# Fitting an antibody to a helix and strand surface of enoyl-CoA hydratase/isomerase

The surface this antibody Fv covers is a helix face and the strands beside it, on an enoyl-CoA hydratase/isomerase from Micrococcaceae. It mixes hydrophobic side chains with charged ones, mostly acidic, and offers exposed backbone for hydrogen bonding.

Target: MSAGPVSHLDITVPNRASMDHCLNAAVESVMEAALRHRTHGILITRHGDRHFTVGLSAAVPFGYTEEHDNRG

Starting design: VH: QVQLQQSGPRLVRPSQTLSLTCAISGDSISTGRGLWSWIRQSPSRGLEWLGRTFSRSPEDNDYAVSVKSRITVNPDTSRNQFTLQLNSVTPEDTALYYCARATLLSFKLVYAYWGQGTLVTVSS VL: QSALTQPASVSGSPGQSITISCTGTSSEVARLNGLSWYQQHPDKAPKVLLYDVSKRPSGVSSRFSGSKSGNTASLTISGLQAEDQADYHCSSATPGYKLVFGGGTKLTVL

Computed backbone of the complex, before any changes:
């Protein structure tokens, strides 16, 4: 039995130059789960300068990706 | 460099099936992660998103309501391509057909890569 | 019939500024989520001009700018040039990671 699609990622990007690439890749990885379930959108939460979570969220309508800055 | 090359017939008779192919180079459809879509353009409707394939399951495909009963978009991982089938065509399906791949810019989808377009005429 | 409404045509003279509007008319698109603009020259595929309302991809002139107010987004082209003569399409996200396009605007440079 293969693992199901990823629905939540906790990432720390290596540096600011790679931030967009890493976050876009994380959103793309979670998008398969979003399309499978069709109930939640994707929320990107920033916890620190380089620390993010990307996952399905009931607060985000299915088909959308939203950002939340939770730094301090 | 993602490149999309289209092929297929340019004339289709009413009630037949329109079939188009989009060959991919510079990327792979085998991951099931790209949003690989068909979009058509006509003077009366402009650009019209028709549907896409994304994952390994047909249940994850999505189609525009206007064509949902007649359309299938199929990935072909062995040939690194995807196809459009549109059944039971009428002259209203005459349009310039594009394949396209969405990418993410600032976490939002845009269609950054387009095929060259295929003008399909539906006429007897 | 598109849920994104654009004027059918606009015109301007070289050096002028022009604005093309895109208005969301249904609940699914009124937010203008991920609102993008595509430029399409004759016999060419559309090309991304602006994304996420106002952001420019690398290689797109700063003469192109975008804004949003309420349910309406605007593309502004300053210092209008002959090569700006093209069709312009807006696009917005809808549920299911689908996109919808506006009806398109033909820009004529006189």
């Amino acid at each position: 039995m293969s693992a199901g699609p990823v629905s939540h990622l906790d990432i720390t990007v290596p540096n600011r130059a790679s931030m967009d690439h890493c976050l876009n890749a994380a959103v793309e990885s979670v998008m398969e789960a979003a399309l499978r379930h069709r109930t939640h959108g994707i929320l990107i939460t920033r916890h620190g300068d380089r620390h993010f979570t990307v996952g399905l969220s009931a607060a985000v309508p299915f088909g959308y990706t939203e950002e939340h800055d939770n730094r301090g | 460099q993602v490149q999309l090359q289209q092929s297929g017939p340019r004339l289709v008779r009413p009630s037949q099936t329109l079939s188009l192919t989009c060959a991919i180079s510079g990327d792979s459809i085998s991951t099931g992660r790209g949003l690989w879509s068909w979009i058509r353009q006509s003077p009366s409707r402009g650009l019209e998103w028709l549907g896409r394939t994304f994952s390994r399951s047909p249940e994850d495909n999505d189609y525009a309501v206007s064509v949902k009963s007649r359309i299938t978009v199929n990935p072909d991982t062995s040939r690194n391509q995807f196809t459009l089938q549109l059944n039971s065509v009428t002259p209203e399906d005459t349009a310039l057909y594009y394949c396209a791949r969405a990418t993410l810019l600032s976490f939002k989808l845009v269609y950054a890569y387009w095929g060259q377009g295929t003008l399909v005429t539906v006429s007897s | 019939q598109s849920a994104l409404t654009q004027p059918a045509s606009v015109s301007g003279s070289p050096g002028q500024s022009i604005t093309i509007s895109c208005t969301g008319t249904s609940s699914e698109v009124a937010r203008l989520n991920g609102l993008s603009w595509y430029q399409q020259h004759p016999d060419k595929a559309p090309k991304v001009l602006l994304y996420d309302v106002s952001k420019r991809p690398s290689g797109v002139s700063s003469r192109f700018s975008g804004s949003k107010s309420g349910n309406t987004a605007s593309l502004t082209i300053s210092g209008l040039q002959a090569e700006d003569q093209a069709d312009y399409h807006c696009s917005s996200a809808t549920p299911g990671y689908k996109l919808v396009f506006g009806g398109g605007t033909k820009l004529t440079v006189l």

The helix presents L23, N24, V27, E28, M31 and L35, with R38 in the following loop. The strands contribute I42, I44 and Y64 through E67, and P61, F62 and G63 form an adjoining loop. Binder residues always carry VH or VL here, and unprefixed residues are the target's. Numbering is sequential along each chain.

The structures and binding effects all come from a prediction model, so treat them as plausible estimates, not measurements. Each trial modifies the best design so far and is compared with it.

## Trial 1: VH F107S and VL Y97F

VH F107 in CDR-H3 lies against L23, N24, I44 and E67. VL Y97 in CDR-L3 sits among M31, A34, L35, I42 and F62 through Y64, hydrogen bonding to the Y64 backbone. The calculation favors the pair, and both substitutions are kept.

VH S107 retains only a backbone hydrogen bond to N24, while VL F97 keeps the ring contacts without the hydroxyl's bond. VH L109 now reaches M31. The losses don't explain an improvement, and neither substitution can be credited alone.

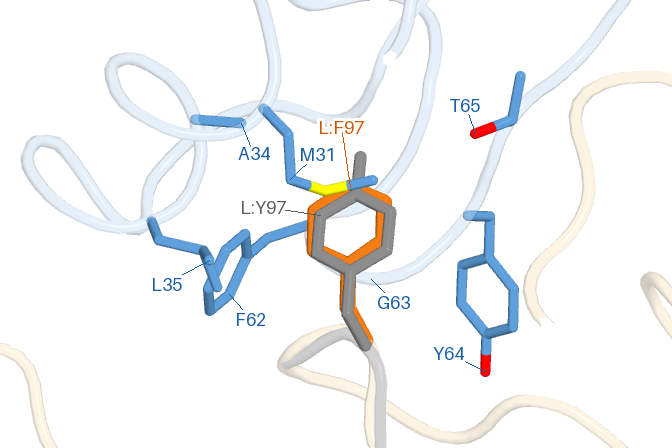
VL Y97F near M31, L35, F62 and Y64, with the old side chain gray, the new one orange and target residues blue. Here and below, any dashes link polar atoms that lie close in one sampled model; the description keeps to bonds found in a majority of the models.

## Trial 2: VH F54I

VH F54 in CDR-H2 rests on the helix at M31, E32 and L35. With isoleucine the design is less likely to bind, by the model, so phenylalanine stays. VH I54 reaches only L35, although VH R56 gains a salt bridge to E32. A flat ring may suit this spot better than a branched side chain.

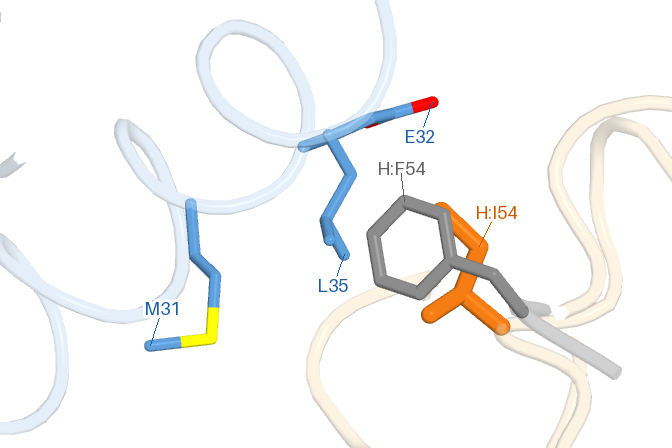
VH F54I beside M31, E32 and L35.

## Trial 3: VH S107Y and VL N33Q

VH S107 has just its backbone bond to N24, while VL N33 in CDR-L1 contacts Y64 and hydrogen bonds to the T65 backbone. The model finds binding about equally likely, and the pair is not adopted.

VH Y107 adds contact with I44, T65 and E67, including a hydrogen bond to E67, but VL Q33 loses the T65 bond. Gain and loss may cancel.

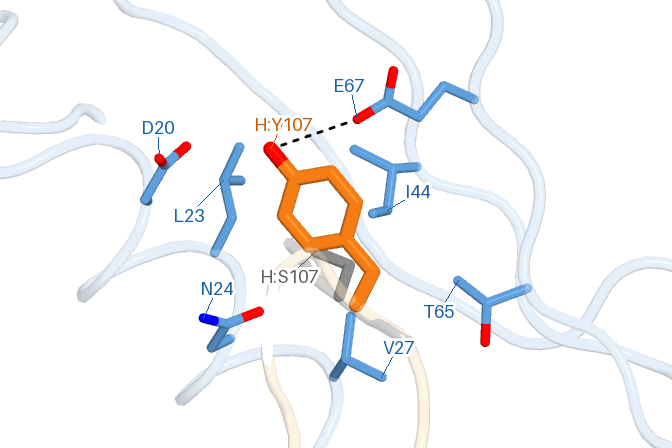
VH S107Y with N24, I44, T65 and E67.

## Trial 4: VH S107I

The same serine, bonded through its backbone to N24, now changes alone. The calculation has no real preference, so serine remains. VH I107 reaches L23, V27, I44 and E67 and adds a backbone bond to T65, while VL R31 loses contact with Y64. Filling this hydrophobic patch is apparently not enough by itself.

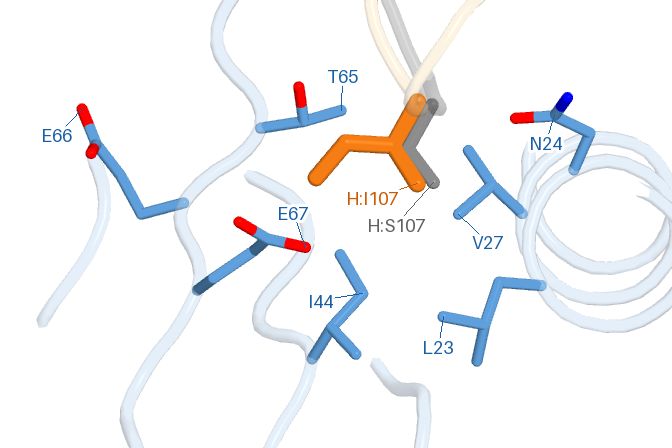
VH S107I among L23, V27, I44 and E67.

## Trial 5: VH L105Y and VH S106F

Both CDR-H3 residues only graze N24, and VH S106 also brushes E67. This pair is strongly disfavored by the calculation and is dropped.

VH Y105 stays peripheral, whereas VH F106 meets D20 and makes a backbone bond to N24. The contacts don't account for the drop, though adjacent bulky rings might strain the loop.

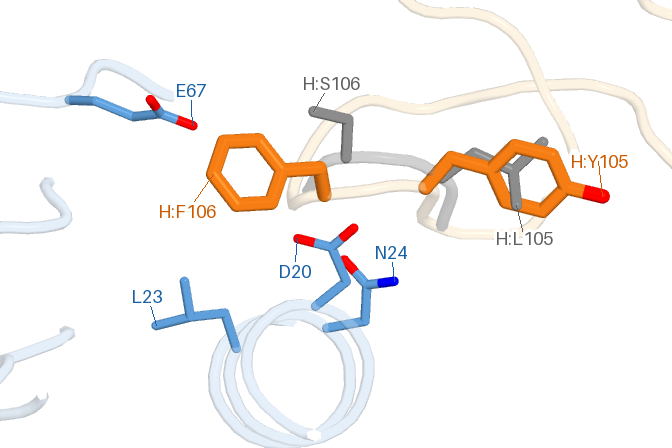
VH L105Y and VH S106F near D20, L23 and N24.

## Trial 6: VL R31K and VL G96E

VL R31 in CDR-L1 leans on Y64 and forms a salt bridge with E66. VL G96 in CDR-L3 lies just within reach of L35, F62 and G63. By the model, the variant is much less likely to bind, and it is discarded.

VL K31 keeps the charge but holds no stable contact, and VL E96 presses against F62. The lost salt bridge could be responsible, as could a carboxylate crowded into hydrophobic surroundings.

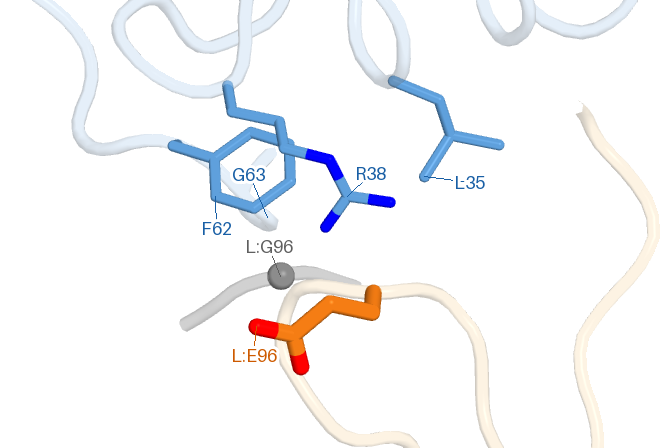
VL G96E near L35, R38, F62 and G63.

## Trial 7: VL A93L

VL A93 in CDR-L3 sits against Y64. The calculation disfavors leucine, so alanine is retained. Despite its size, VL L93 only skims G63 and Y64, and VL F97 loses its own Y64 contact. The space probably fits a small side chain, with a larger one displacing the loop.

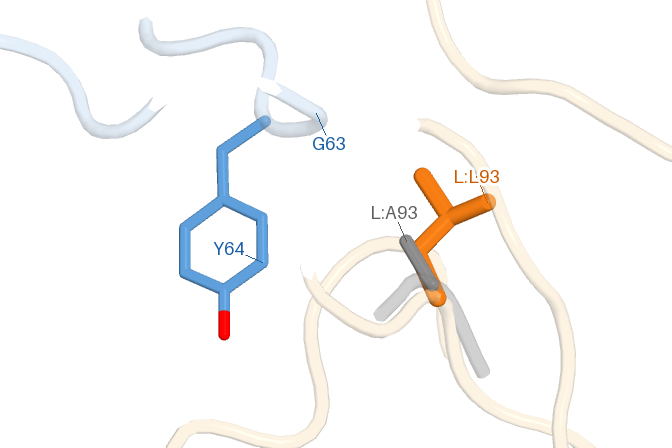
VL A93L beside G63 and Y64.

## Trial 8: VL E28I and VL T94L

VL E28 in CDR-L1 makes a backbone hydrogen bond to Y64, and VL T94 in CDR-L3 has only glancing contact with G63 and Y64. Binding becomes far less likely in the model, and neither change is kept.

VL I28 loses the bond and VL L94 gains nothing. Across the interface, VH S107 loses its bond to N24, which suggests that the whole Fv sits differently.

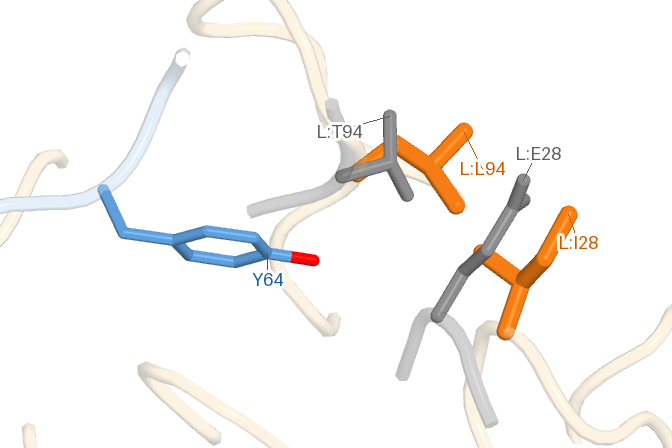
VL E28I and VL T94L around Y64.

## Trial 9: VL A93T and VL F97N

VL A93 touches Y64, while VL F97 spans the gap from M31 and L35 to F62 and Y64. The calculation comes down heavily against this pair, which is set aside.

VL T93 hardly reaches Y64, and VL N97 retains only L35 and G63. A small polar amide in a hydrophobic hollow is a likely cost, although the threonine may contribute too.

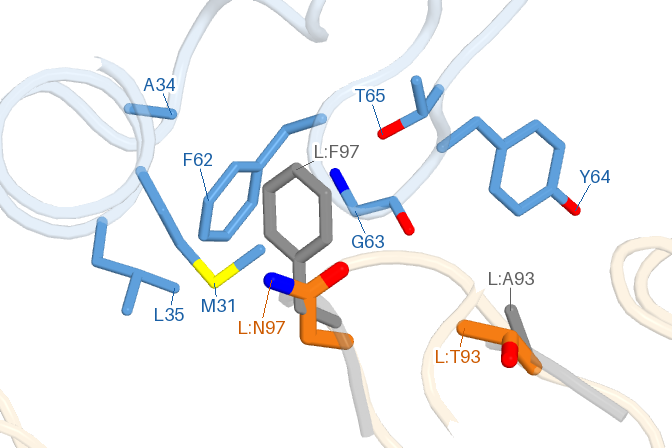
VL A93T and VL F97N with M31, L35, F62 and Y64.

## Trial 10: VH F54Y

This substitution adds a hydroxyl to the ring that covers M31, E32 and L35. The design is more likely to bind, by the model, and becomes the best design so far.

VH Y54 itself keeps only L35, and the binder's salt bridges to E28 and R36 disappear. Meanwhile VL R31 gains P61 and VL N33 hydrogen bonds to E66. Isoleucine had the same local contact and the opposite outcome, so ring shape or a shift in pose may be what matters.

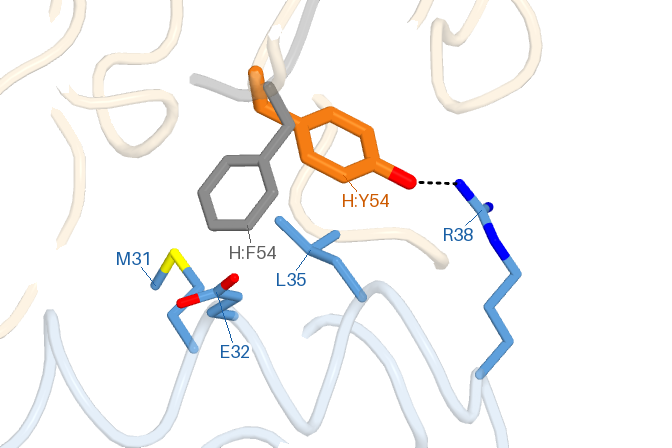
VH F54Y near M31, E32, L35 and R38.

## Trial 11: VL R31Y

VL R31 now contacts P61 and Y64 as well as pairing with E66. Tyrosine is disfavored by the calculation and is not carried forward. VL Y31 finds no lasting partner, and VL N33 loses its E66 bond. This acidic edge seems to suit arginine's reach and charge together, since lysine also failed to hold it.

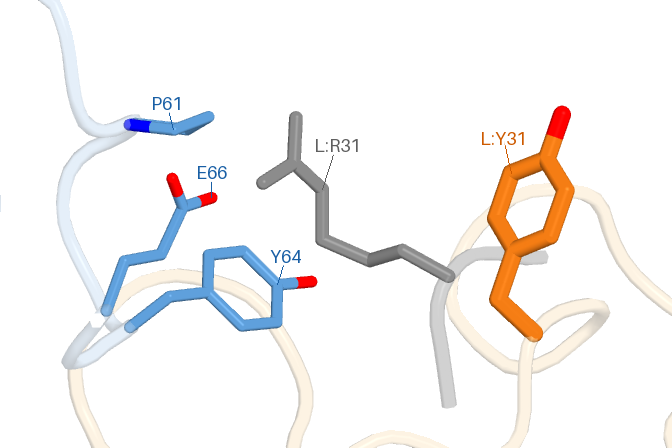
VL R31Y with P61, Y64 and E66.

## Trial 12: VH L104R

VH L104 in CDR-H3 nestles against N24, V27 and E28, with a backbone bond to N24. The model makes the arginine variant much less likely to bind, so leucine stays.

VH R104 keeps N24 and V27 but loses E28, forming no salt bridge with it, and VH L109 comes off M31. The site probably needs a compact nonpolar group despite the nearby acid.

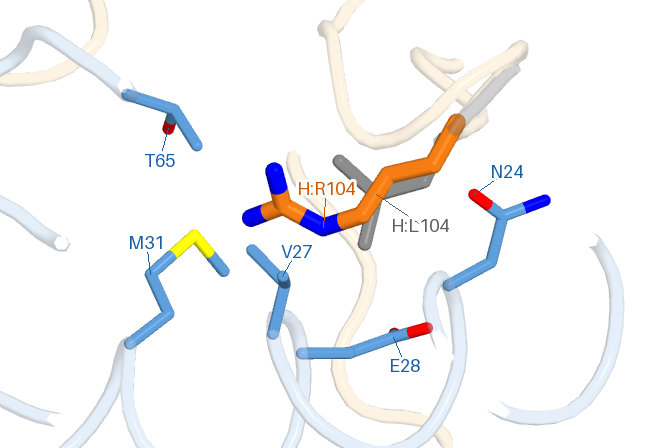
VH L104R against N24, V27, E28 and M31.

## Trial 13: VH S106G

VH S106 is at the fringe of N24 and E67. Glycine is neither favored nor disfavored, and serine is left in place. The contacts are unchanged, suggesting that the serine side chain contributes little.

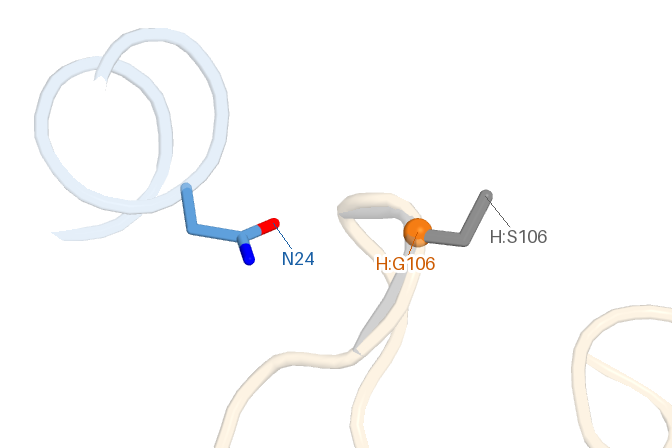
VH S106G beside N24.

## Trial 14: VH L109W

VH L109 in CDR-H3 touches M31. Tryptophan is favored by the calculation and joins the best design so far.

VH W109 has the same partner, and its broad ring plausibly covers the methionine more fully. The gain comes despite losing a salt bridge from VH K108 to E67, the bond from VL N33 to E66, and contact between VL F97 and Y64.

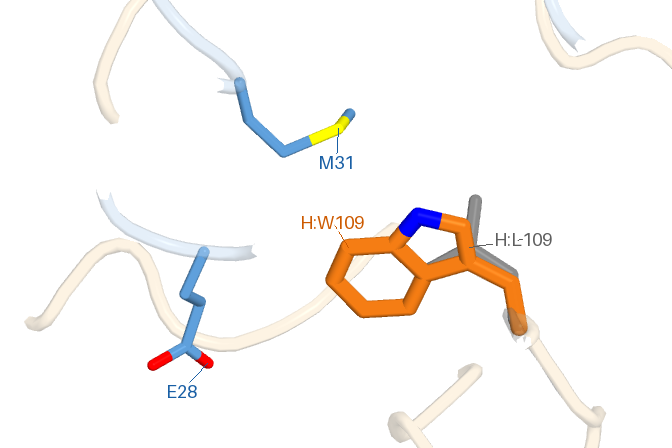
VH L109W next to E28 and M31.

## Trial 15: VH Y54W and VH R56Y

In the current model VH Y54 contacts M31 and L35, while its CDR-H2 neighbor VH R56 only brushes E28 and E32. The variant is about as likely to bind as before and is not taken up.

VH W54 covers the same residues, and VH Y56 has no consistent contact. The first position appears to accept another aromatic ring, and the second seems to matter little.

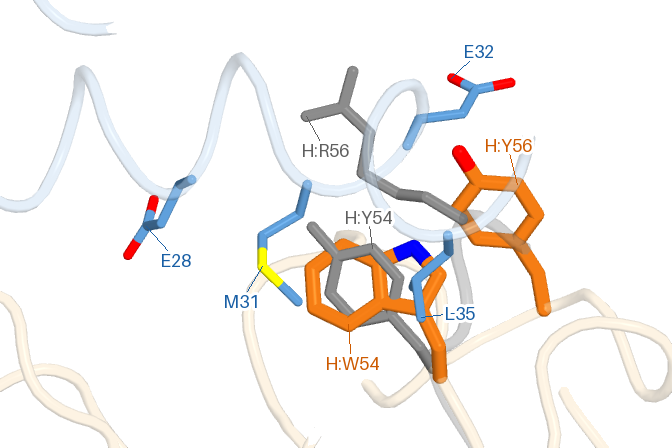
VH Y54W and VH R56Y along E28, M31, E32 and L35.

## Trial 16: VH S107V and VL N33R

VH S107 still offers only its backbone bond to N24, and VL N33 touches Y64 and bonds to the T65 backbone. By the model this combination is more likely to bind, and both substitutions are carried forward.

VH V107 keeps its bond and adds L23, V27, I44, T65 and E67. VL R33 lies along P61 and Y64 and forms a salt bridge with E66. Isoleucine made similar contacts at VH 107 without benefit, which hints that the arginine matters, but neither change is tested alone.

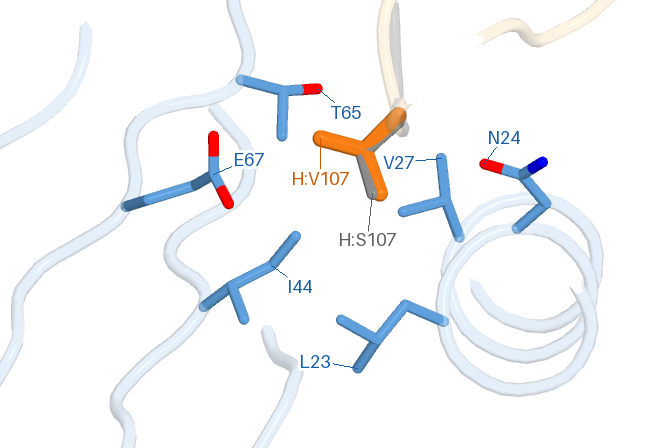
VH S107V among L23, V27, I44, T65 and E67.

## Trial 17: VH L104F

VH L104, still against N24, V27 and E28, is exchanged for a larger hydrophobic residue. The calculation strongly disfavors it, and leucine is retained.

VH F104 keeps those contacts and extends to M31, but VH W109 loses M31 and VH V107 loses T65. The ring seems to compete with its own loop neighbors for space.

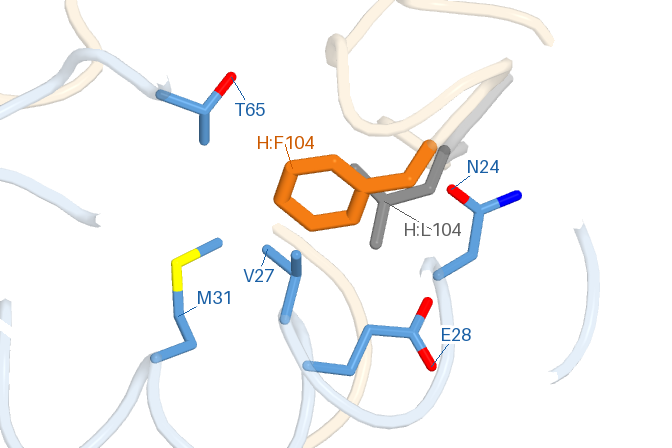
VH L104F with N24, V27, E28 and M31.

## Trial 18: VL F97Y

This restores the starting residue where VL F97 contacts M31, L35, F62 and G63. The modelled likelihood of binding is essentially unchanged, so phenylalanine stays. VL Y97 has the same partners and does not recover its bond to Y64. In this background the hydroxyl appears dispensable.

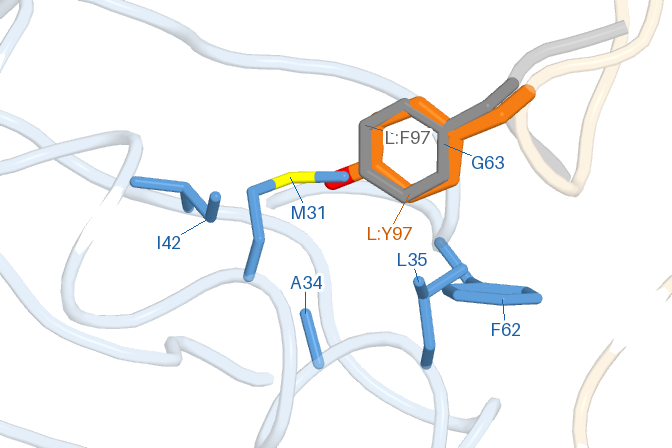
VL F97Y among M31, L35, F62 and G63.

## The resulting design and what the target wants

The best design overall comes from trial 16 and carries VH F54Y, VH F107V, VH L109W, VL N33R and VL Y97F relative to the start. By the model it is far more likely to bind than the starting design, and its interface is predicted with confidence.

Final design: VH: QVQLQQSGPRLVRPSQTLSLTCAISGDSISTGRGLWSWIRQSPSRGLEWLGRTYSRSPEDNDYAVSVKSRITVNPDTSRNQFTLQLNSVTPEDTALYYCARATLLSVKWVYAYWGQGTLVTVSS VL: QSALTQPASVSGSPGQSITISCTGTSSEVARLRGLSWYQQHPDKAPKVLLYDVSKRPSGVSSRFSGSKSGNTASLTISGLQAEDQADYHCSSATPGFKLVFGGGTKLTVL

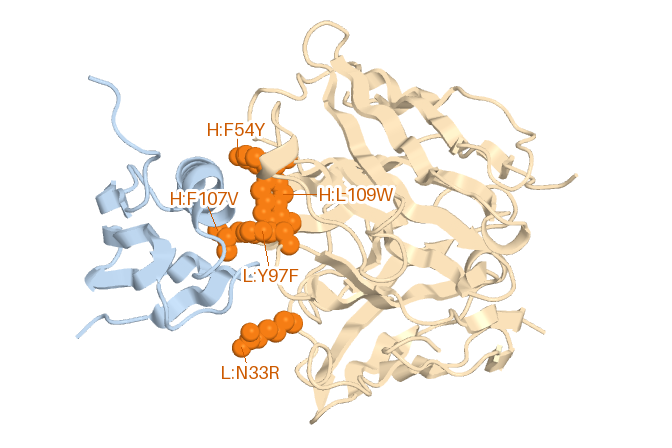
The final complex, with the target pale blue, the binder pale orange and side chains that differ from the start as orange spheres.

The predictions favor aromatic cover over M31 and L35: tyrosine or perhaps tryptophan at VH 54, tryptophan at VH 109, and phenylalanine or tyrosine at VL 97. Further along the helix they favor leucine at VH 104, with backbone hydrogen bonds from VH 104 and VH 107 to N24. The side chain at VH 107 is more permissive, and valine fits the patch around V27 and I44.

At the edges, the favored design pairs VL R33 with E66 and VH D62 with R38, and keeps a small alanine at VL 93 against Y64.

The predictions argue against arginine or phenylalanine at VH 104, isoleucine at VH 54, extra bulk at VL 93, and replacing VL R31. On the evidence of paired substitutions only, they also discourage rings at VH 105 and VH 106, an acid at VL 96, a small polar residue at VL 97, and hydrophobic replacements at VL 28 and VL 94.